# A nanobody against a G/U mismatch-specific DNA glycosylase

The starting design is a nanobody (VHH) whose binding loops, CDR1, CDR2 and CDR3, rest against a loop and neighbouring helices of a Burkholderiales G/U mismatch-specific DNA glycosylase. All structures and binding outcomes here are computed, not measured.

Target sequence: MSTLLQALPPLLSTQTRVLILGSFPGIASLKAQQYYGHPQNQFWKILQTVWPDGAPQQHAQSYAARCDWMLSKGLGLWDVYASCEREGSLDSNIRHAQLNDFAALARHCPDLQAVAHNGAESFKHAKYVQQVMASPMQDKPALEFCRLPSTSPANAAWRFERKLQVWRDLFVQHGLVKP

Starting design, numbered sequentially rather than by an antibody scheme: EVQLVESGGGLVQPGGSLRLSCAASGRTDRILVMAWYRQAPGKGRELVAGINLFGATKYADSVKGRFTISRDNAKNTLYLQMNSLRPEDTAVYYCAAASIIGASGVSSSPAGYPYWGQGTLVTVSS

Folding the sequences together gives this model.
């Protein structure tokens, strides 16, 4: 019997401009209680490459300091699923998933410009997330919803440099990084 | 900006109960975390309990099972129900608020909270 699993809490600031949504944490991330905790996941490597100077994004700093640094750049993190049953770490094994409640984000993240899905499983829910978040956005540009190439080690088809370019372009588009 | 006003403190006997309230006003859309801190004479401020926008809570070990934090989003009000009070709970209780949900979900460090109320005194004594 599959065990019911609980996702990680969100990382957010009222100054967050781009929210990155995954599907659900892998086993390594759940054990560590850290987003993208698998050593071969490229999420943190992308961030370090985009912002190479001065930041506590490596092993020399606590995970909490790395998260505060990321938040200071205008990023936020969450997943689309609050809970699910799953054997192993593959998205294809997710069953009986419950979605997170996105309604509060629009009211409490007024600077939010984009929601970017890290991978296909997360992106399946883009229309739902868009519907839930749309109504509090009166008199503001509509949120952008897009899909990023997955940072998971399972995404073997994309070289790091190709993923980096797509991720960096999104950050430039939203003013998190200079062109 | 954000204003926080505490109420409900007072004198109570050991084993008694109190309910603290914190009314938030101003830019309450900037509040992602609310917390109760307390400061006993000669000590630093310590986290008592916190709650974030998504309902995640954190309690100091010394109050678990006795205190319950809650919030009323419609009234922008934070509550602390304090039961089975002890003399060591005597302190000034502060409401605090933050605009960041970091890795812990509810920060334990006072430095993580830019907004503070004036405090309300709770005295537990026979």
């Amino acid at each position: 019997m599959s065990t019911l699993l609980q996702a990680l809490p969100p990382l957010l600031s009222t100054q967050t401009r781009v929210l990155i949504l995954g599907s659900f944490p892998g086993i390594a991330s759940l054990k560590a209680q850290q987003y993208y905790g698998h050593p071969q996941n490229q999420f943190w490597k992308i961030l370090q490459t985009v912002w190479p100077d001065g930041a506590p994004q490596q092993h020399a700093q606590s995970y909490a300091a790395r998260c505060d640094w990321m938040l200071s750049k205008g990023l936020g993190l969450w997943d689309v699923y609050a809970s699910c049953e799953r054997e192993g770490s593959l998205d294809s094994n997710i069953r009986h998933a419950q979605l997170n409640d996105f309604a509060a984000l629009a009211r409490h993240c007024p600077d939010l410009q984009a929601v970017a899905h890290n991978g296909a499983e997360s992106f399946k829910h883009a229309k739902y997330v868009q519907q839930v978040m749309a109504s509090p956005m009166q008199d503001k540009p509509a949120l952008e919803f897009c899909r990023l190439p997955s940072t998971s080690p399972a995404n073997a088809a994309w070289r790091f440099e190709r993923k980096l370019q797509v991720w960096r372009d999104l950050f430039v588009q939203h003013g998190l990084v200079k062109p | 900006e954000v204003q926080l006003v505490e109420s409900g403190g007072g004198l109570v006997q050991p084993g008694g109960s109190l309910r603290l309230s914190c009314a938030a006003s101003g830019r309450t859309d900037r509040i992602l975390v609310m917390a109760w801190y307390r400061q006993a004479p000669g000590k630093g401020r310590e986290l008592v309990a916190g709650i974030n926008l998504f309902g995640a809570t954190k309690y100091a070990d010394s109050v678990k099972g006795r205190f319950t934090i809650s919030r009323d989003n419609a009234k922008n009000t934070l509550y602390l129900q304090m039961n089975s009070l002890r003399p060591e709970d005597t302190a000034v209780y502060y409401c605090a608020a933050a605009s960041i949900i970091g890795a812990s979900g509810v920060s334990s460090s006072p430095a993580g909270y830019p907004y503070w109320g004036q405090g309300t005194l709770v005295t537990v004594s026979s």

In CDR1, Asp29 and Ile31 hydrogen-bond through their backbones to target His108, and Arg30 leans on target Thr14. Binder Leu32 bridges the target's loop residues Leu12, Ser13 and Thr14 and its helical His108. In CDR2, Leu53 meets target Ala104 and His108, while Phe54 covers target Pro10, Leu12 and Trp78.

In CDR3, Ser99 and Ile101 pair backbone to backbone with target Thr14 and Leu12, respectively, and Ala103 sits against the target helix bearing Tyr63, Ala64 and Cys67.

Substitutions are always in the binder. Each variant is built on and compared with the baseline, the best design so far.

## The loops around target Leu12 and His108

Problem: Is the binder with Ile101Val predicted to be weaker or stronger?

Solution: Much weaker. Ile101 makes a backbone hydrogen bond with target Leu12, whereas the valine variant has no reliable placement on the target. Valine offers the same backbone groups, so side-chain size may matter for holding CDR3 in position.

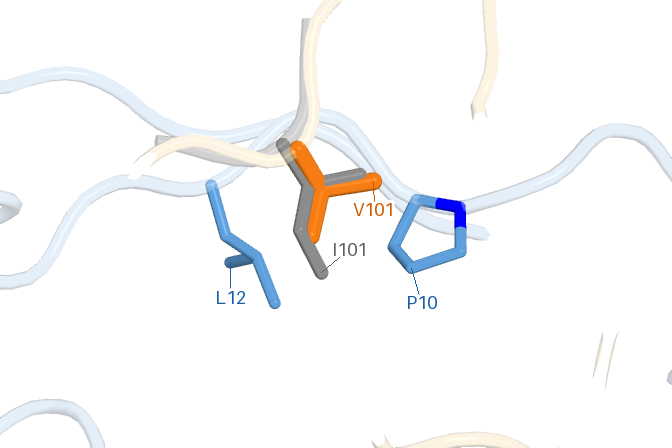
Ile101Val near target Pro10 and Leu12, with the old side chain gray, the new one orange and target residues blue. Here and below, any dashes link polar atoms that lie close in one sampled model; the text goes by what most predictions agree on, which may be fewer bonds.

Problem: Does Leu32Phe + Ile101Leu bring a gain in predicted affinity?

Solution: No, it brings a large loss. Leu32 normally fits between the target's loop and His108 while Ile101 bonds to that loop, but now no convincing complex emerges. Phenylalanine may be too bulky, though this variant cannot separate the two effects.

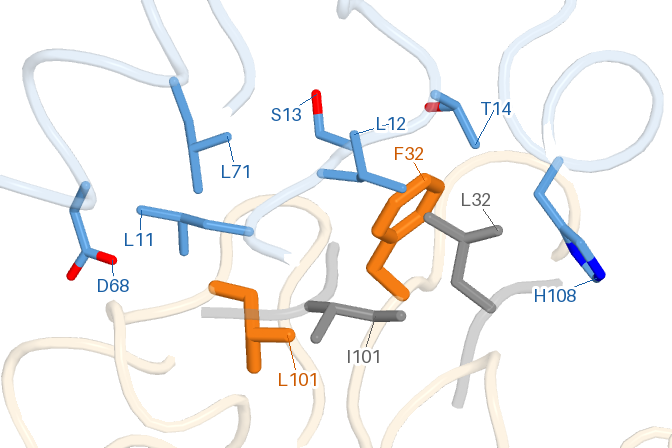
Leu32Phe + Ile101Leu with target Leu12, Ser13, Thr14 and His108.

Problem: Does Leu53Thr + Ala103Leu favour or disfavour modelled binding?

Solution: It strongly disfavours it. Leu53 touches target Ala104 and His108, and Ala103 touches the target's Tyr63 helix, but where their replacements sit is uncertain. Threonine may give up nonpolar contact, leucine may crowd the helix, or both.

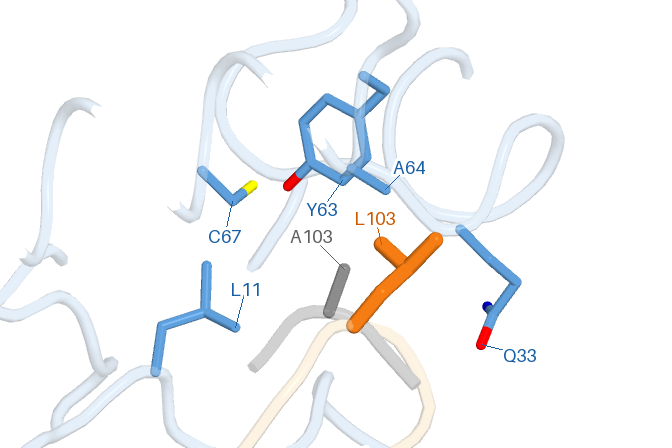
Ala103Leu with target Leu11, Tyr63, Ala64 and Cys67.

Problem: With Asp29Asn + Gly102Val, is computed binding weaker or stronger?

Solution: Far weaker. In the baseline, Asp29 bonds to target His108 and CDR3's Gly102 grazes target Pro10, Leu11 and Leu71. The variant finds no dependable fit. Valine may lack room or restrict the backbone, but the lost charge at binder position 29 could also matter.

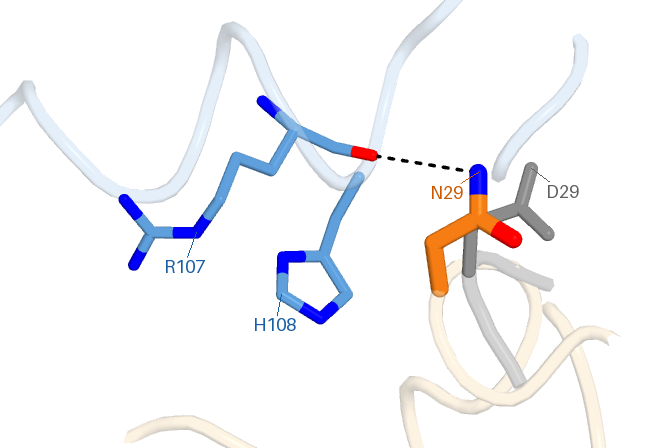
Asp29Asn beside target Arg107 and His108.

Problem: Is Ile100Thr predicted to be a gain-of-affinity substitution?

Solution: Yes, predicted affinity improves. Ile100 in CDR3 only brushes target Leu12, Ser13 and Leu71, whereas threonine settles against Ser13. A smaller, polar side chain plausibly suits that serine better. Although binder Leu53 loses contact with target Ala104, this variant becomes the baseline.

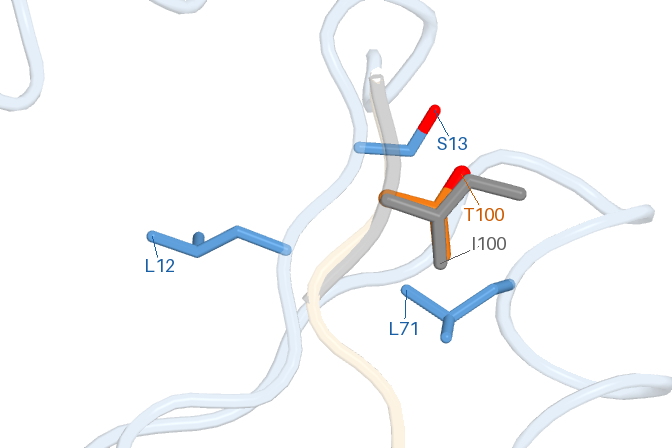
Ile100Thr with target Leu12, Ser13 and Leu71.

## CDR1 and CDR2 beside target His108

Problem: Does Leu32Tyr favour predicted binding or disfavour it?

Solution: It heavily disfavours it. Leucine nestles among target Leu12, Ser13, Thr14 and His108; with tyrosine, the binder cannot be placed with confidence. The rigid ring probably exceeds the available space.

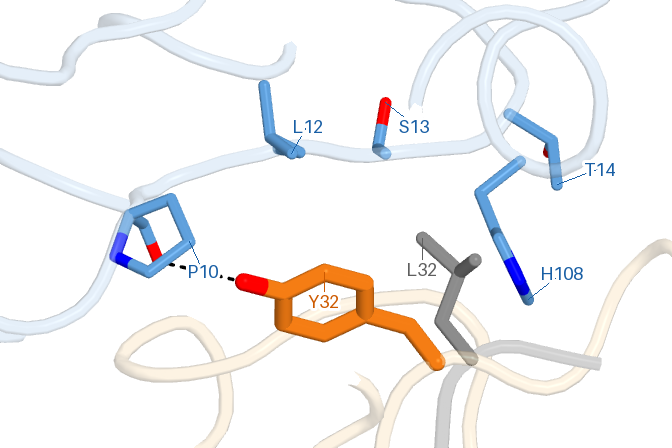
Leu32Tyr among target Pro10, Leu12, Ser13, Thr14 and His108.

Problem: Is the binder with Leu53Ile expected to be weaker or stronger?

Solution: Neither, so the baseline stays. Both isomers lie against target His108, suggesting that either nonpolar shape serves. Elsewhere, binder Arg30 gains a hydrogen bond to the backbone of target Thr14, while binder Asp29 loses its bond to His108.

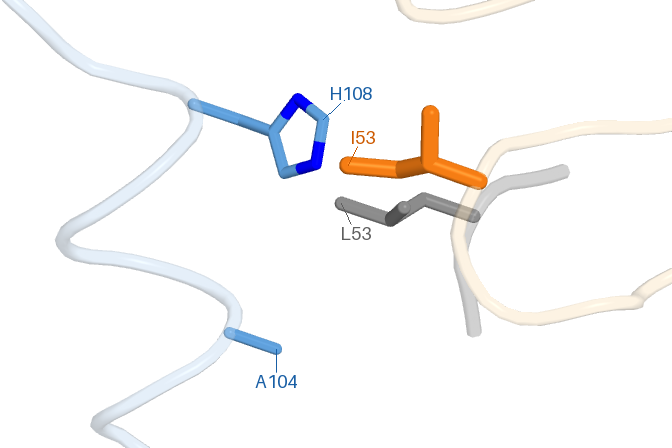
Leu53Ile beside target Ala104 and His108.

## CDR3 between the target's helix and loop

Problem: Does Ala103Lys raise predicted affinity?

Solution: No, it sharply reduces it. Lysine keeps alanine's contacts with target Tyr63 and Ala64 but loses Cys67, so a long, charged chain seems ill suited to this largely nonpolar patch. Binder Arg30, Leu53 and Phe54 gain contacts with target Thr14, Ala104 and Leu105, respectively, showing that added contacts need not mean a better design.

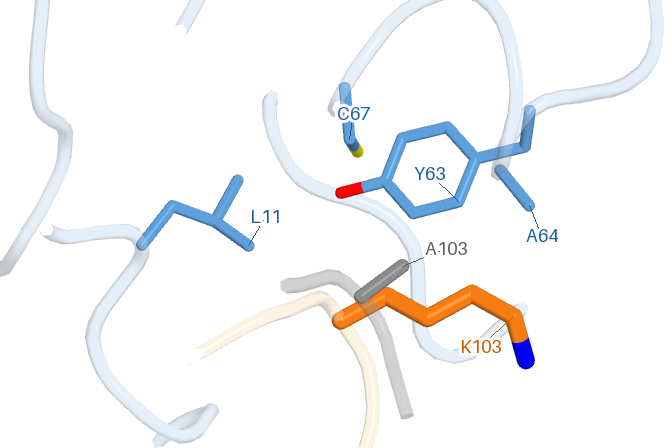
Ala103Lys with target Leu11, Tyr63, Ala64 and Cys67.

Problem: Is modelled binding favoured or disfavoured by Ile101Leu alone?

Solution: Disfavoured. Leucine preserves the backbone bond to target Leu12 and adds contact with target Pro10, but binder Thr100 comes away from target Ser13. The different branching may shift this stretch of CDR3.

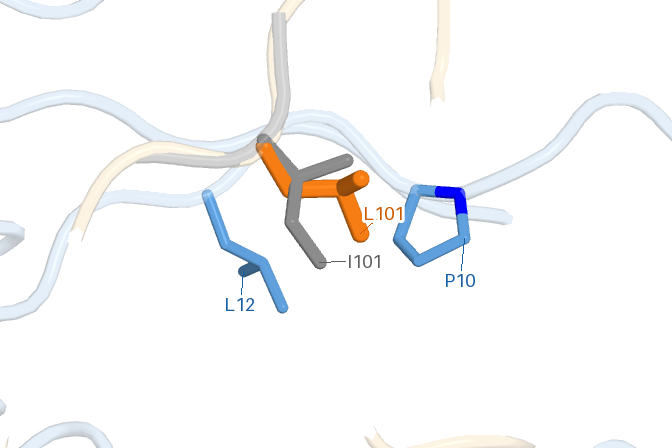
Ile101Leu beside target Pro10 and Leu12.

## Around target Ser13 and Thr14

Problem: Is predicted binding weaker or stronger with Leu32Ser + Ser99Leu?

Solution: Much weaker. Leu32 and Ser99 both rest on target Thr14, with Ser99 also bonding to its backbone, but the variant has no trustworthy bound arrangement. Serine may leave a gap where Leu32 sits, and Leu99 may crowd the backbone pairing; neither effect is isolated.

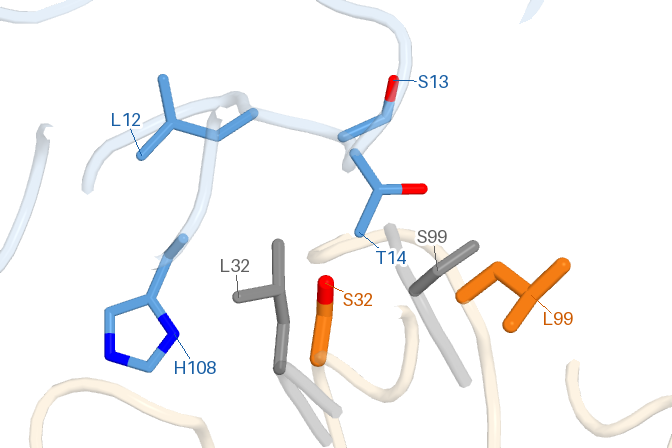
Leu32Ser + Ser99Leu with target Leu12, Ser13, Thr14 and His108.

Problem: Is Leu32His expected to increase affinity?

Solution: No, predicted affinity falls steeply. Leucine's bridge from the target loop to His108 gives way to an uncertain placement of the binder. As with tyrosine, a flat, more polar ring seems a poor replacement for a branched aliphatic chain.

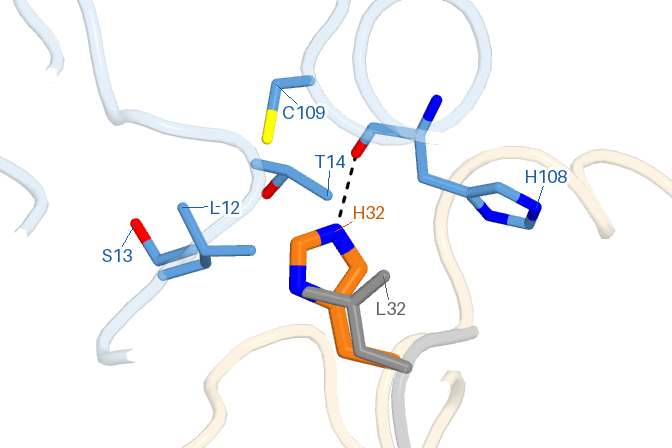
Leu32His among target Leu12, Ser13, Thr14, His108 and Cys109.

Problem: Does Thr100Met + Gly102Met favour or disfavour computed binding?

Solution: It greatly disfavours it. Thr100 sits against target Ser13, and Gly102 skims target Pro10, Leu11, Asp68 and Leu71. With the methionines, no reliable complex appears. Crowding is plausible, though either substitution could be responsible.

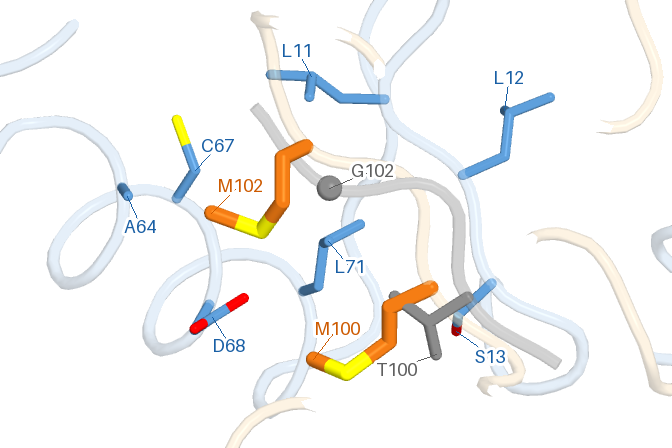
Thr100Met + Gly102Met with target Leu11, Ser13, Asp68 and Leu71.

## CDR3 beyond the contact surface

Problem: Does Ser104Ala make the modelled binder weaker or stronger?

Solution: Stronger, and it joins Ile100Thr in the baseline. Neither serine nor alanine at binder position 104 touches the target consistently, so contacts do not explain the gain.

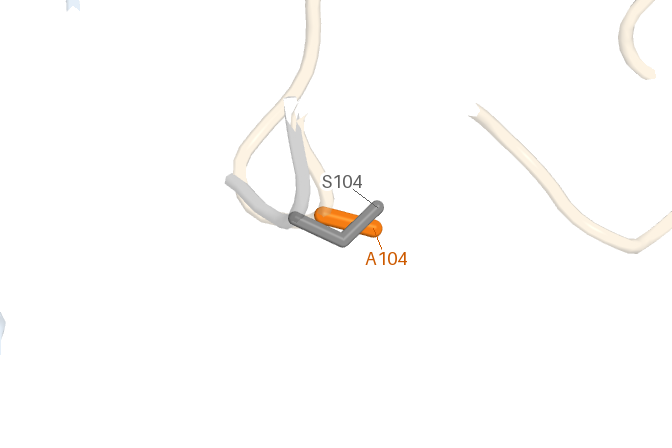
Ser104Ala, with no target residue close enough to be drawn.

Problem: Does Ser109Thr + Gly112Asp give a gain in computed affinity?

Solution: Yes, it improves, and both substitutions enter the baseline. Neither position holds a lasting target contact before or after. An indirect effect on CDR3 shape is possible, but neither substitution can be credited alone.

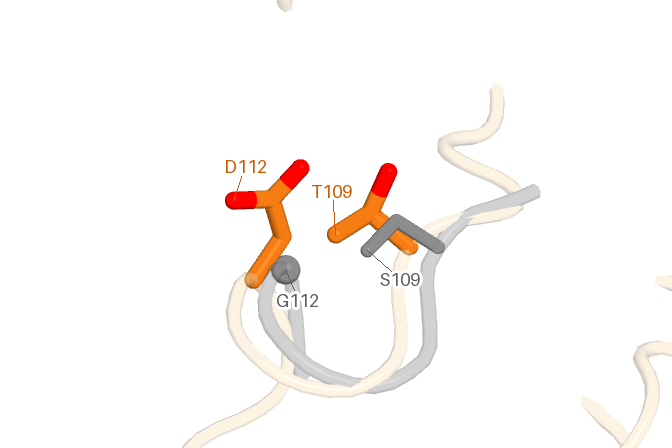
Ser109Thr + Gly112Asp, with no target residue near enough to appear.

## Facing the target's helices

Problem: Does Asp29Glu + Ala103His favour predicted binding or disfavour it?

Solution: Neither, it seems, and the baseline stays. Glu29 keeps the backbone bond to target His108 and reaches target Arg107, which also gains a hydrogen bond from binder Thr28. Unlike lysine, His103 retains target Cys67 along with Tyr63 and Ala64. Size alone may therefore not govern position 103, although the two substitutions could offset each other.

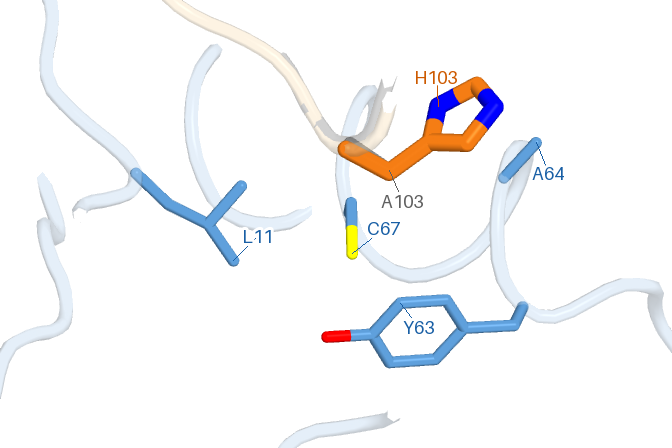
Ala103His with target Leu11, Tyr63, Ala64 and Cys67.

Problem: Is the binder with Thr100Leu predicted to be weaker or stronger?

Solution: Far weaker. Leucine trades threonine's contact with target Ser13 for one with target Leu71. Since isoleucine also does worse than threonine here, a compact polar fit at Ser13 appears more valuable than hydrophobic reach toward the helix.

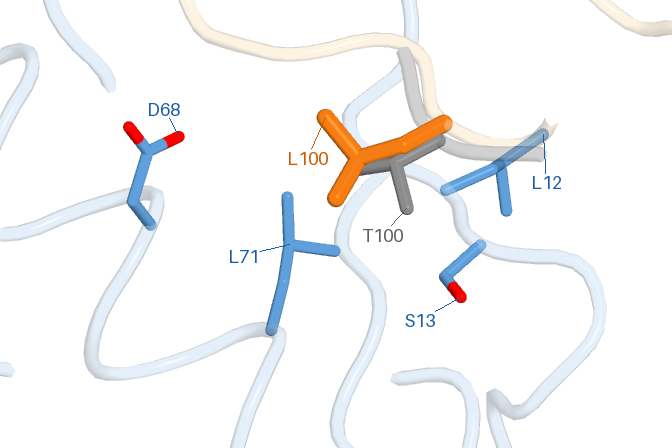
Thr100Leu with target Leu12, Ser13, Asp68 and Leu71.

## The whole interface

The best design carries Ile100Thr + Ser104Ala + Ser109Thr + Gly112Asp. It is predicted to bind far better than the starting design, with a confidently modelled interface.

Final sequence: EVQLVESGGGLVQPGGSLRLSCAASGRTDRILVMAWYRQAPGKGRELVAGINLFGATKYADSVKGRFTISRDNAKNTLYLQMNSLRPEDTAVYYCAAASTIGAAGVSSTPADYPYWGQGTLVTVSS

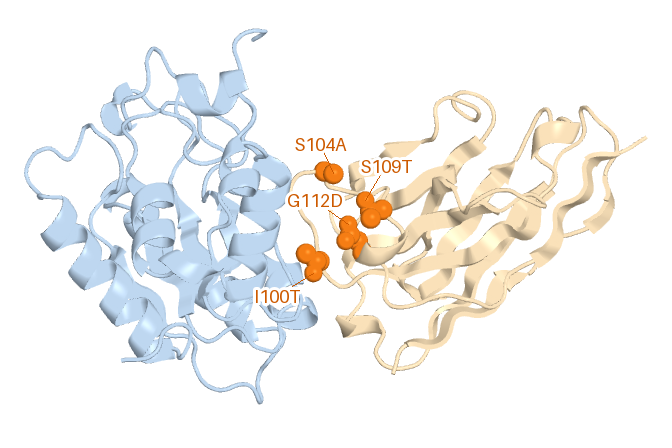
The final complex, with the target pale blue, the binder pale orange and the side chains that differ from the start as orange spheres.

The predictions favour a binder that pairs its backbone with the target's Leu12–Thr14 loop through Ser99 and Ile101, and holds target His108 through the backbone at positions 29 and 31. Among the side chains tried, they prefer aliphatic leucine at binder position 32, compact polar threonine at 100 and isoleucine at 101.

Around this core, binder position 53 accepts leucine or isoleucine against target His108. Binder Phe54 covers target Pro10, Leu12 and Trp78, though no alternative is tested. Alanine at binder position 103 suffices for target Tyr63, Ala64 and Cys67, and histidine is tolerated alongside Asp29Glu. Away from the contacts, the predictions favour binder Ala104 and the pair Thr109 and Asp112.

They argue against rings at binder position 32, leucine at 100, valine or leucine at 101, and lysine at 103. Keeping binder Ser99 and Gly102 small also looks prudent, although that evidence comes only from paired substitutions.